# Reading mutations in a minibinder for a TetR family regulator

The target is a TetR family transcriptional regulator from Paenibacillaceae.

Target sequence: MSAAPGDKWTLILDAAYRLFGTKGFYETKMSEIADEAGIAKGTLYLYFSSKEELFMAMTKRDHDRFLGKLDQMLEQSESLQEQLRAVADHHLTYYFGVKRYPRLFFQAPNNDQALMEMMHAFRRTYMARVASMLERAGIEEAQMHGASFIGMLDVFKMDILTNNNFTEADLQHRIQFAVRLFHDGCRGARD

Starting binder sequence: SEEDEKLLKIPLSQFEALLKFYGYDLNEEEREELKEKIRKLIKKNREKGGDDDKVYFIVWFIIQFFFAAGEYIPTDSSLDVVLSMLDFFASL

Predicted starting complex, target first:
């Protein structure tokens, strides 16, 4: 992935993240993003021709960061249990952190075909990464096991995003629960 | 009102795009049925004291479900799954 041009690219994407996350895609104006980024509106349009293009770029950066951080955590993990913890921790901590910006998800322009393709491709890439991790650990039917593990994490993600009383202690408990349940199941499922 | 129109229009557009992405083109009658299910969700959510953001969240959740499992849903069942999920959330 090539780097974004100059510091203005980063300023624009950071401003967009904050505004789309707090006001939502539909209520946010390009002029507001320019103001938040500290640049002229005309300069913003040199980088992005539309709010949709800007949302796409912001989303791609977020997806690349998510996968890059996951790869780093998995590289530092030596056992299957540590790798399962890395996946569960990363997955759930990400959504715990972004719940302050809930409109990034549910007020995104989800009818945009290019965004839909990007979101679908991200999901497939993430699931493939987890399945590959399980294959290297000797787990049979790694794709099915990986999909099941991520599916369980998605249930906890829903609780994180919808439960205003969800605490840091709840987060740690869910991570530990997911790892223990699946790790014991994977070892038993060898036969 | 403008808020009510947006609260219907945005989810409808998003489901039309989702269904088309998975190979299902809505006809006029099916589009009206989908529209009515969205209206029902909005009504039931308001009756429970929920804010309008919860409607957008439920729509987002259904879309995410399709990204996770949609390739395992027969194409000609795609609308029925969306309608059933809308009914389920309206009943909660």
């Amino acid at each position: 992935m090539s780097a974004a041009p100059g510091d203005k690219w980063t300023l624009i994407l950071d401003a967009a993240y904050r505004l789309f996350g707090t006001k939502g895609f539909y209520e946010t104006k390009m002029s507001e993003i320019a103001d938040e980024a500290g640049i002229a509106k005309g300069t913003l349009y040199l980088y992005f021709s539309s709010k949709e293009e800007l949302f796409m770029a912001m989303t791609k950066r977020d997806h690349d960061r998510f996968l890059g951080k996951l790869d780093q955590m998995l590289e530092q993990s030596e056992s299957l249990q540590e790798q399962l913890r890395a996946v569960a921790d990363h997955h759930l901590t990400y959504y715990f952190g972004v719940k302050r910006y809930p409109r990034l998800f549910f007020q995104a322009p989800n009818n945009d075909q290019a965004l839909m393709e990007m979101m679908h491709a991200f999901r497939r890439t993430y699931m493939a990464r987890v399945a590959s991790m399980l294959e290297r650990a000797g787990i049979e039917e790694a794709q099915m096991h990986g999909a099941s593990f991520i599916g369980m994490l998605d249930v906890f993600k829903m609780d994180i995003l919808t439960n205003n009383n969800f605490t840091e202690a709840d987060l740690q408990h869910r991570i530990q629960f997911a790892v223990r349940l699946f790790h014991d199941g994977c070892r038993g499922a060898r036969d | 009102s403008e808020e009510d129109e947006k609260l219907l229009k945005i989810p409808l557009s998003q489901f039309e795009a989702l269904l088309k992405f998975y190979g299902y083109d809505l006809n006029e009658e099916e589009r009206e049925e989908l529209k009515e299910k969205i209206r029902k969700l909005i009504k039931k959510n308001r009756e429970k004291g929920g804010d309008d953001d919860k409607v957008y969240f439920i729509v987002w959740f259904i879309i995410q479900f399709f990204f996770a499992a949609g390739e395992y849903i027969p194409t000609d069942s795609s609308l029925d799954v969306v309608l059933s999920m809308l009914d389920f959330f309206a009943s909660l």

Every structure and binding outcome here is computed rather than measured.

## Trial 1: Y56→G + F57→M

In the binder's third helix, Y56 lies against target F106 and Q107, and F57 against target F106, M158 and T162. Before these mutations go on the order sheet, do they hurt binding?

Prediction: No, they help. G56 and M57 only graze target F106, while binder W60 reaches target K157 but loses a hydrogen bond. These contacts do not readily explain the gain. The variant becomes the parent sequence.

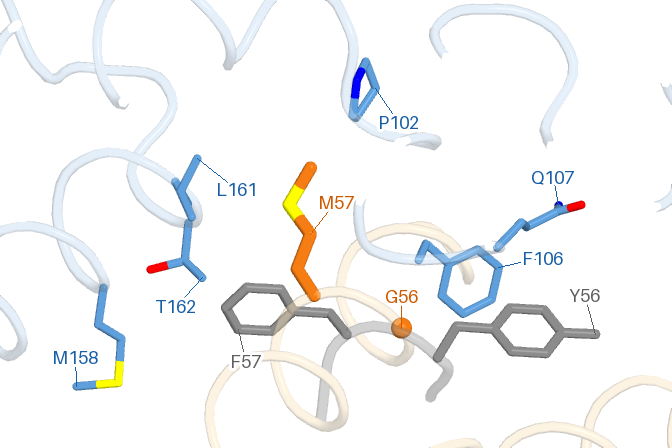
Y56→G + F57→M near target F106, Q107 and M158, with old side chains gray, new ones orange and target residues blue. Throughout, dashed lines are the polar contacts of just the one model drawn; only those that persist from model to model count as bonds in the text.

## Trial 2: G56→Y + W60→Y + F61→M

G56 grazes target F106, W60 touches target F105, K157 and L161, and F61 meets target M158. True or false: this variant and the parent sequence bind about equally?

Prediction: True. Y56 regains target F106 and Q107, Y60 touches target F105 and F106, and M61 keeps target M158. Gains and losses may cancel. The parent sequence stays, as it does whenever a variant fails to improve on it.

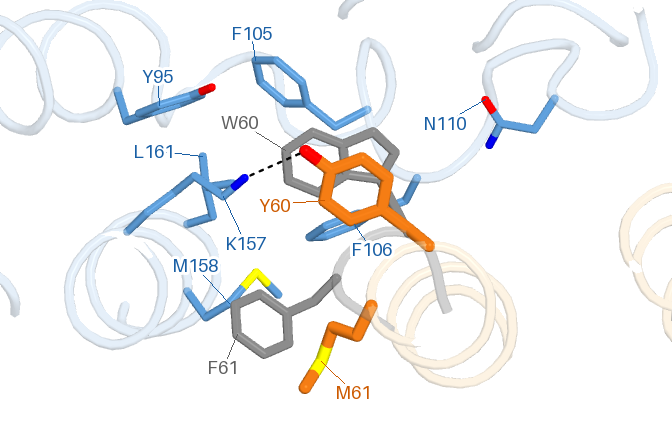
W60→Y + F61→M near target F105, F106 and M158.

## Trial 3: F21→I + F67→E

Both phenylalanines rest on the target helix carrying M116 and H120. How does the variant bind compared with the parent sequence?

Prediction: Far more weakly. I21 keeps the same partners, while E67 hydrogen-bonds to target H120 but leaves M116 and M119. A carboxylate probably suits those greasy methionines poorly, though either mutation could contribute.

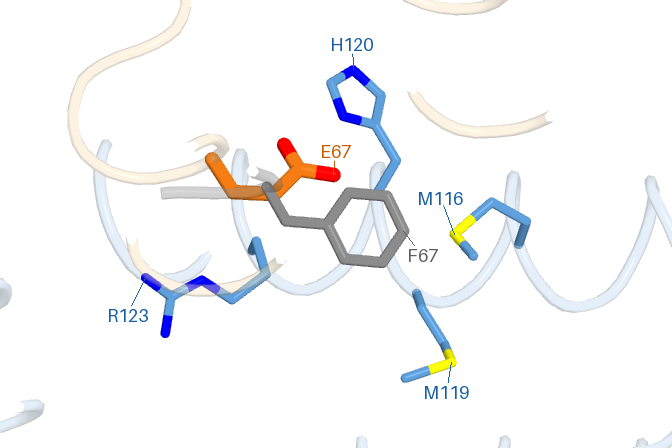
F67→E near target M116, M119, H120 and R123.

## Trial 4: A17→W + D53→M + F89→V

A17 touches target N111, D53 forms a salt bridge with target R103, and F89 has no stable target contact. Should we expect binding to stay intact or change?

Prediction: It changes, much for the worse. W17 reaches target Q113, M116 and E117, M53 touches target R103 without pairing charges, and binder Q14 loses its hydrogen bond to target A108. Crowding at 17 and the missing salt bridge are both plausible causes.

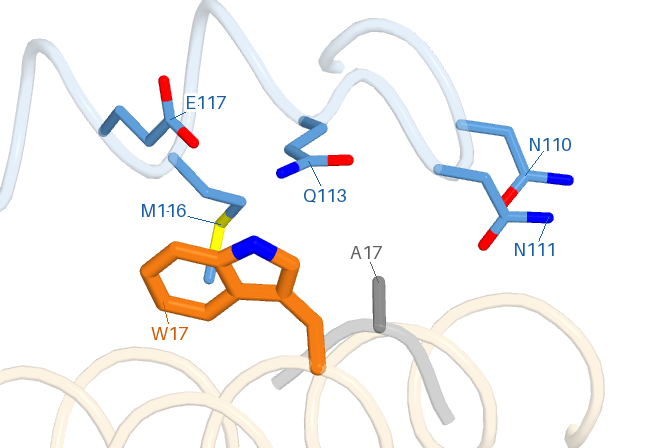
A17→W near target N111, Q113, M116 and E117.

## Trial 5: F21→S + D53→Q + F61→I

F21 covers target M116, E117 and H120, D53 pairs with target R103, and F61 meets target M158. What is the likely effect?

Prediction: A large loss in binding. S21 hydrogen-bonds to target H120, but Q53 and I61 make only glancing contact. That bond probably cannot replace the lost aromatic packing and charge pairing.

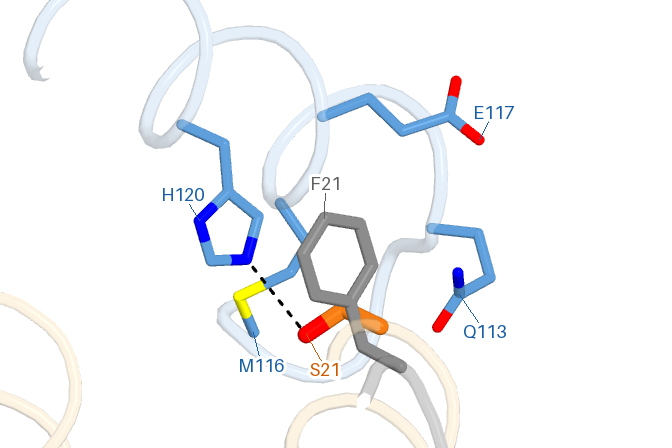
F21→S near target M116, E117 and H120.

## Trial 6: W60→Y + F67→Y

W60 touches target F105, K157 and L161, while F67 spans target M116, M119, H120 and R123. Before we order two tyrosines, do they hurt binding?

Prediction: Yes, binding suffers. Y60 sits against target F105, F106 and M158, but Y67 retains only target M119. The added hydroxyl at 67 may push the ring out of place.

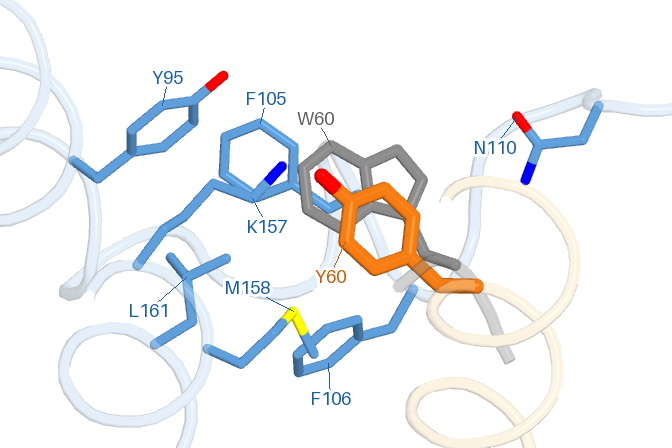
W60→Y near target F105, F106, K157 and M158.

## Trial 7: Q14→S + A17→N + F21→T

Q14 hydrogen-bonds to the target backbone at A108, A17 touches target N111, and F21 covers target M116, E117 and H120. True or false: binding stays about equal?

Prediction: False; the variant binds worse. S14 and N17 both hydrogen-bond to the backbone of target N111, but the A108 bond disappears and T21 hardly reaches the target. The new bonds apparently do not repay those losses.

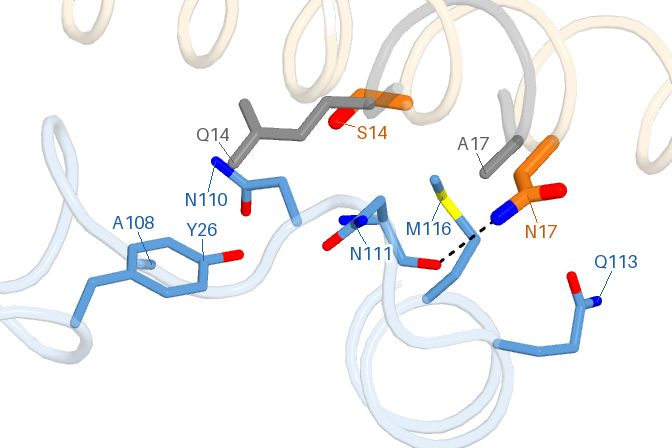
Q14→S + A17→N near target A108, N110 and N111.

## Trial 8: L26→I + D52→K + A90→I

Binder loop residues L26 and D52, like A90 in the fourth helix, make no lasting target contact. How does this variant's binding compare?

Prediction: It binds more tightly. The backbones of K52 and binder A17 gain hydrogen bonds to target Q107 and Q113, respectively. This suggests better seating, though no single mutation can be credited. All three enter the parent sequence.

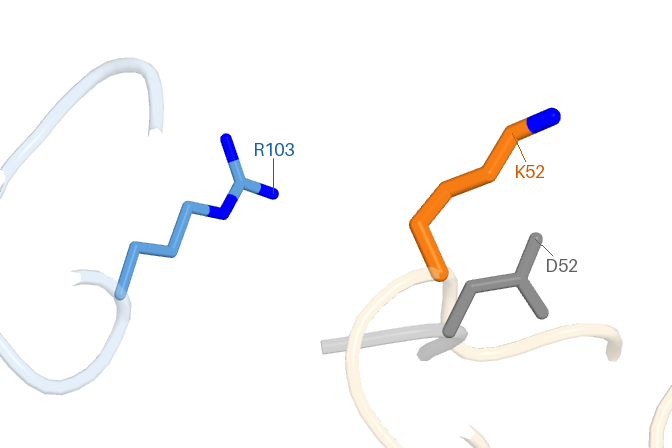
D52→K near target R103.

## Trial 9: Q14→L + F61→M

Q14 hydrogen-bonds to target Y26 and A108 and lies against N110 and N111; F61 touches target M158. Should we expect binding to hold or shift?

Prediction: It shifts sharply for the worse. M61 keeps its partner, but L14 moves to target F106, and binder S13 and A17 release target N111. Since F61→M appeared in a neutral variant, losing the glutamine's hydrogen-bonding amide is the likelier cause.

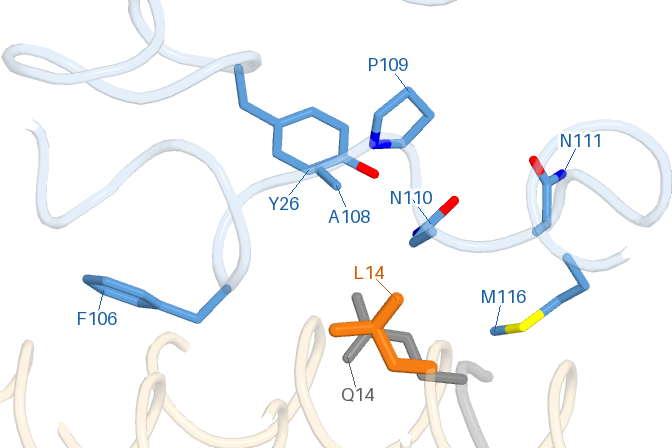
Q14→L near target Y26, F106, A108 and N111.

## Trial 10: I10→F + G56→V + M57→W

I10 touches target Y26, G56 grazes target F106, and M57 now rests on target F106, M158 and T162. What effect is likely?

Prediction: A large drop in binding. F10 and V56 both meet target F106, W57 moves to target P102, F105 and L161, and binder S13 and Q14 lose hydrogen bonds. The added bulk probably shifts the binder off the target loop.

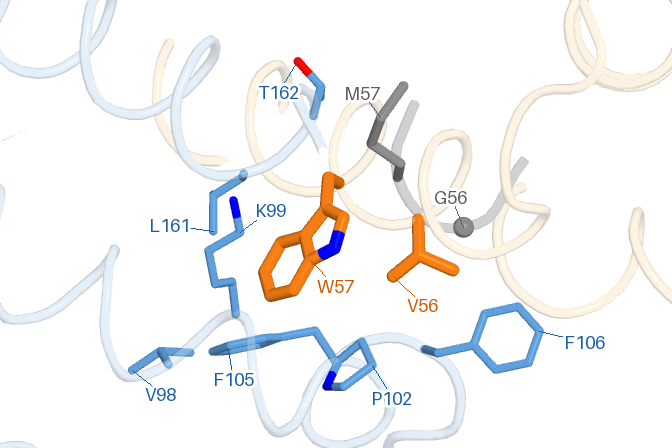
G56→V + M57→W near target P102, F105, F106 and L161.

## Trial 11: L18→F + G56→K + E71→Q

L18 sits against target M116, G56 skims target F106, and E71 has no regular target partner. Before ordering, do these mutations hurt binding?

Prediction: Yes, badly. K56 touches target F106 and Q107, but binder K52 loses its bond to Q107. F18 only brushes target M116, and Q71 target M127. The larger residues at 18 and 56 may spoil the fit.

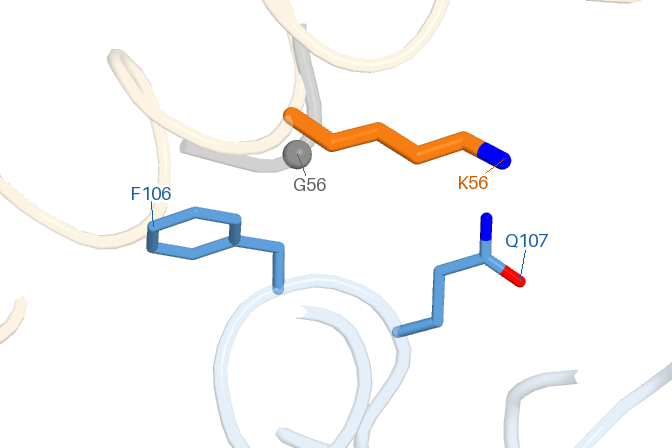
G56→K near target F106 and Q107.

## Trial 12: L18→R + D53→H

L18 contacts target M116, while D53 pairs with target R103 and hydrogen-bonds to Q107. True or false: the variant binds about as well as the parent sequence?

Prediction: False; it binds far worse. No reliable bound arrangement emerges, so the new contacts are unknown. Placing a charge beside methionine and removing an arginine's acidic partner could both contribute.

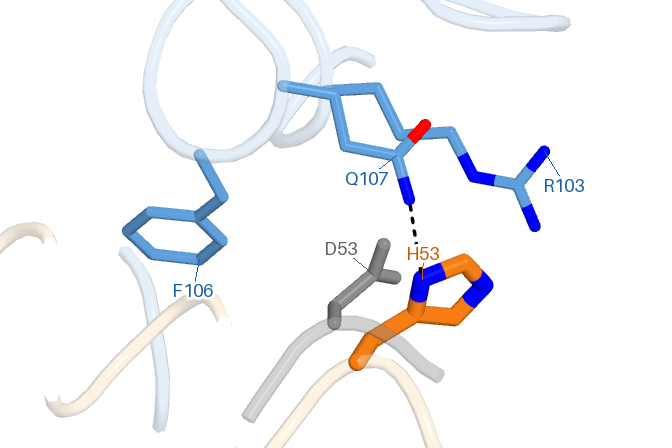
D53→H with target R103, F106 and Q107.

## Trial 13: G56→E + M57→Q + F67→Y

G56 skims target F106, M57 touches target F106, M158 and T162, and F67 covers target M116, M119 and H120. How does the variant bind by comparison?

Prediction: Much more weakly. E56 hydrogen-bonds to target Q107 as binder K52 lets go. Q57 keeps only target F106, and Y67 again only target M119. Reduced nonpolar packing is a likely cost.

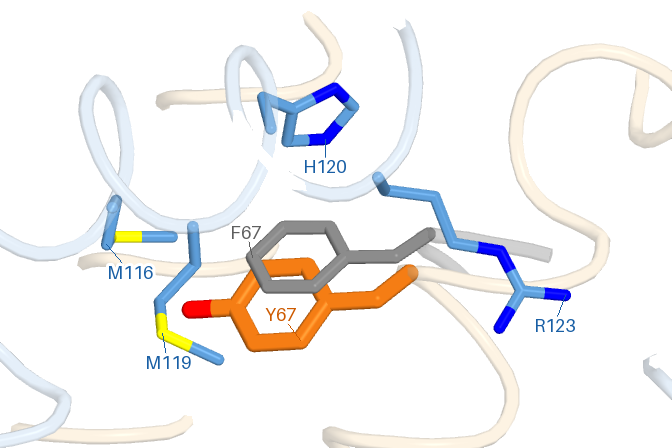
F67→Y near target M116, M119 and H120.

## Trial 14: A17→H + D53→Y + F67→H

A17 contacts target N111 and Q113, D53 pairs with target R103, and F67 covers target M116, M119 and H120. Should binding stay intact or change?

Prediction: It changes greatly, for the worse. H17 loses target Q113, Y53 trades the salt bridge for a hydrogen bond, and H67 touches target H120 and R123 but neither methionine. Each loss may contribute.

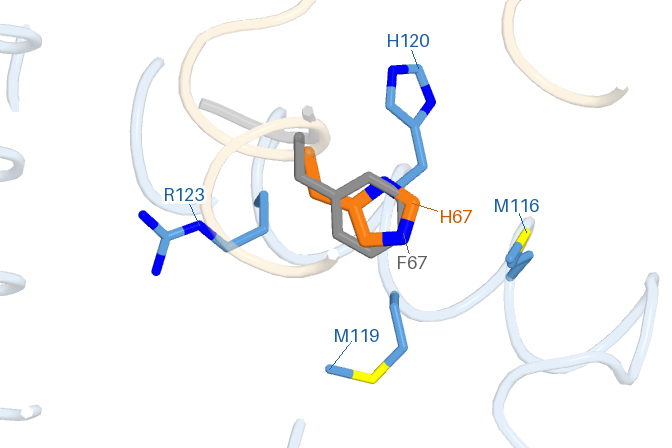
F67→H near target M116, M119, H120 and R123.

## Trial 15: K52→S + G56→Y

The backbone of K52 hydrogen-bonds to target Q107, and G56 lightly touches target F106. What is the likely result?

Prediction: A loss in binding. Y56 rests on target F106 and Q107, but S52 has no lasting contact. A side chain at 56 may hold the binder loop away, or serine may reshape it.

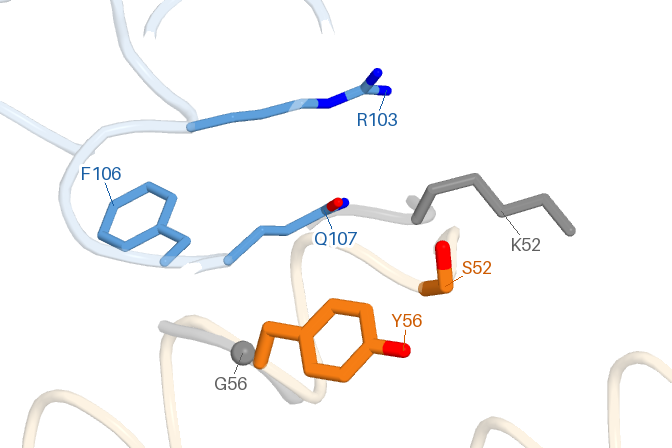
K52→S + G56→Y near target R103, F106 and Q107.

## Trial 16: K54→Y + W60→Y + F61→R

K54 has no stable target contact, W60 touches target F105, F106, K157, M158 and L161, and F61 meets target M158. Before this goes on order, does it hurt binding?

Prediction: No, it helps. Y60 keeps target F105, F106 and M158 and hydrogen-bonds to K157. R61 still touches target M158, presumably through its hydrocarbon stem, while Y54 gains no target partner. The new bond may help, but earlier Y60 variants did not improve, so credit goes to the combination. It becomes the parent sequence.

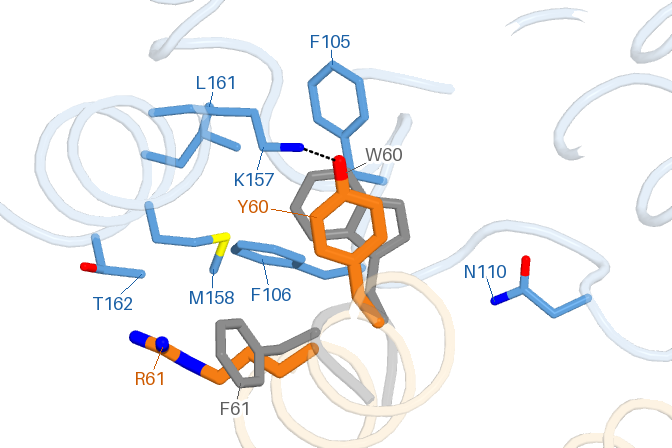
W60→Y + F61→R near target F105, F106, K157 and M158.

## Trial 17: K40→E + K52→S + G56→W

K40 makes no regular target contact, K52 bonds to target Q107, and G56 grazes target F106. True or false: binding remains about equal?

Prediction: False; the variant binds worse. W56 reaches target Y26, F106 and Q107, but neither E40 nor S52 holds the target, and binder D53 loses packing. As in trial 15, bulk at 56 and serine at 52 cannot be separated.

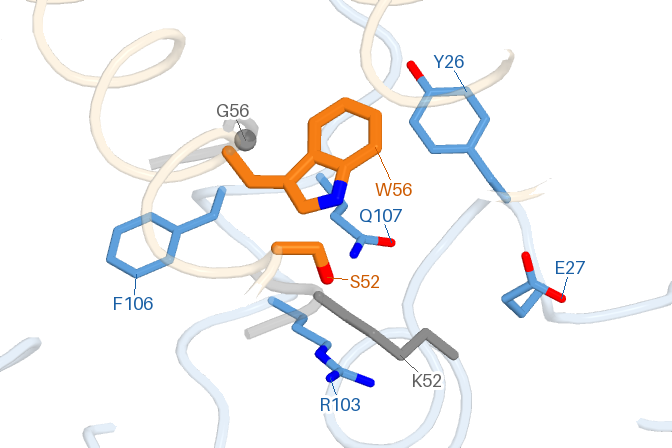
K52→S + G56→W near target Y26, F106 and Q107.

## Trial 18: L18→D + K52→E + E71→H

L18 touches target M116, K52 bonds to target Q107, and E71 brushes target R124. How does this variant bind relative to the parent sequence?

Prediction: Far more weakly, with no dependable bound structure. Both variants that put a charge at 18 end this way, suggesting that this position needs a nonpolar residue, although neither isolates it.

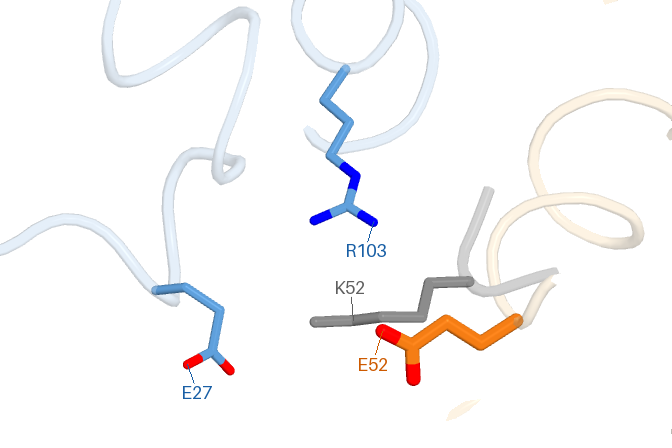
K52→E with target E27 and R103.

## What this target wants from a binder

The best design comes from trial 16 and is predicted to bind far better than the start. It carries L26→I + D52→K + K54→Y + Y56→G + F57→M + W60→Y + F61→R + A90→I.

Final binder sequence: SEEDEKLLKIPLSQFEALLKFYGYDINEEEREELKEKIRKLIKKNREKGGDKDYVGMIVYRIIQFFFAAGEYIPTDSSLDVVLSMLDFFISL

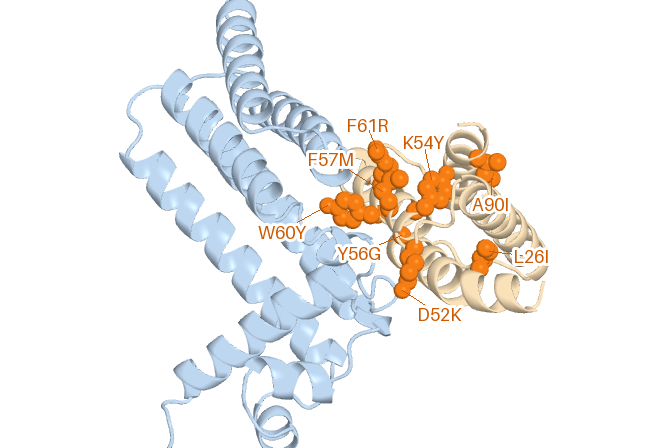
The final complex, with the target pale blue, the binder pale orange and side chains that differ from the start as orange spheres.

Because mutations came in groups, each preference is an inference. Along the target loop from Q107 to N111, the predictions favor hydrogen bonds from binder S13, Q14 and the backbone at 52, with small residues at 17 and 56. They also favor an acidic D53 opposite target R103.

Against target M116, M119 and H120, they favor the nonpolar binder residues L18, F21 and F67. Around target F105, F106, K157 and M158, they favor a flexible methionine at 57 and an aromatic ring at 60, with Y60 faring best alongside Y54 and R61.

The predictions argue against charge at 18, smaller residues at 21, polar groups at 67, added bulk at 17, 56 or 57, and replacing Q14 or D53.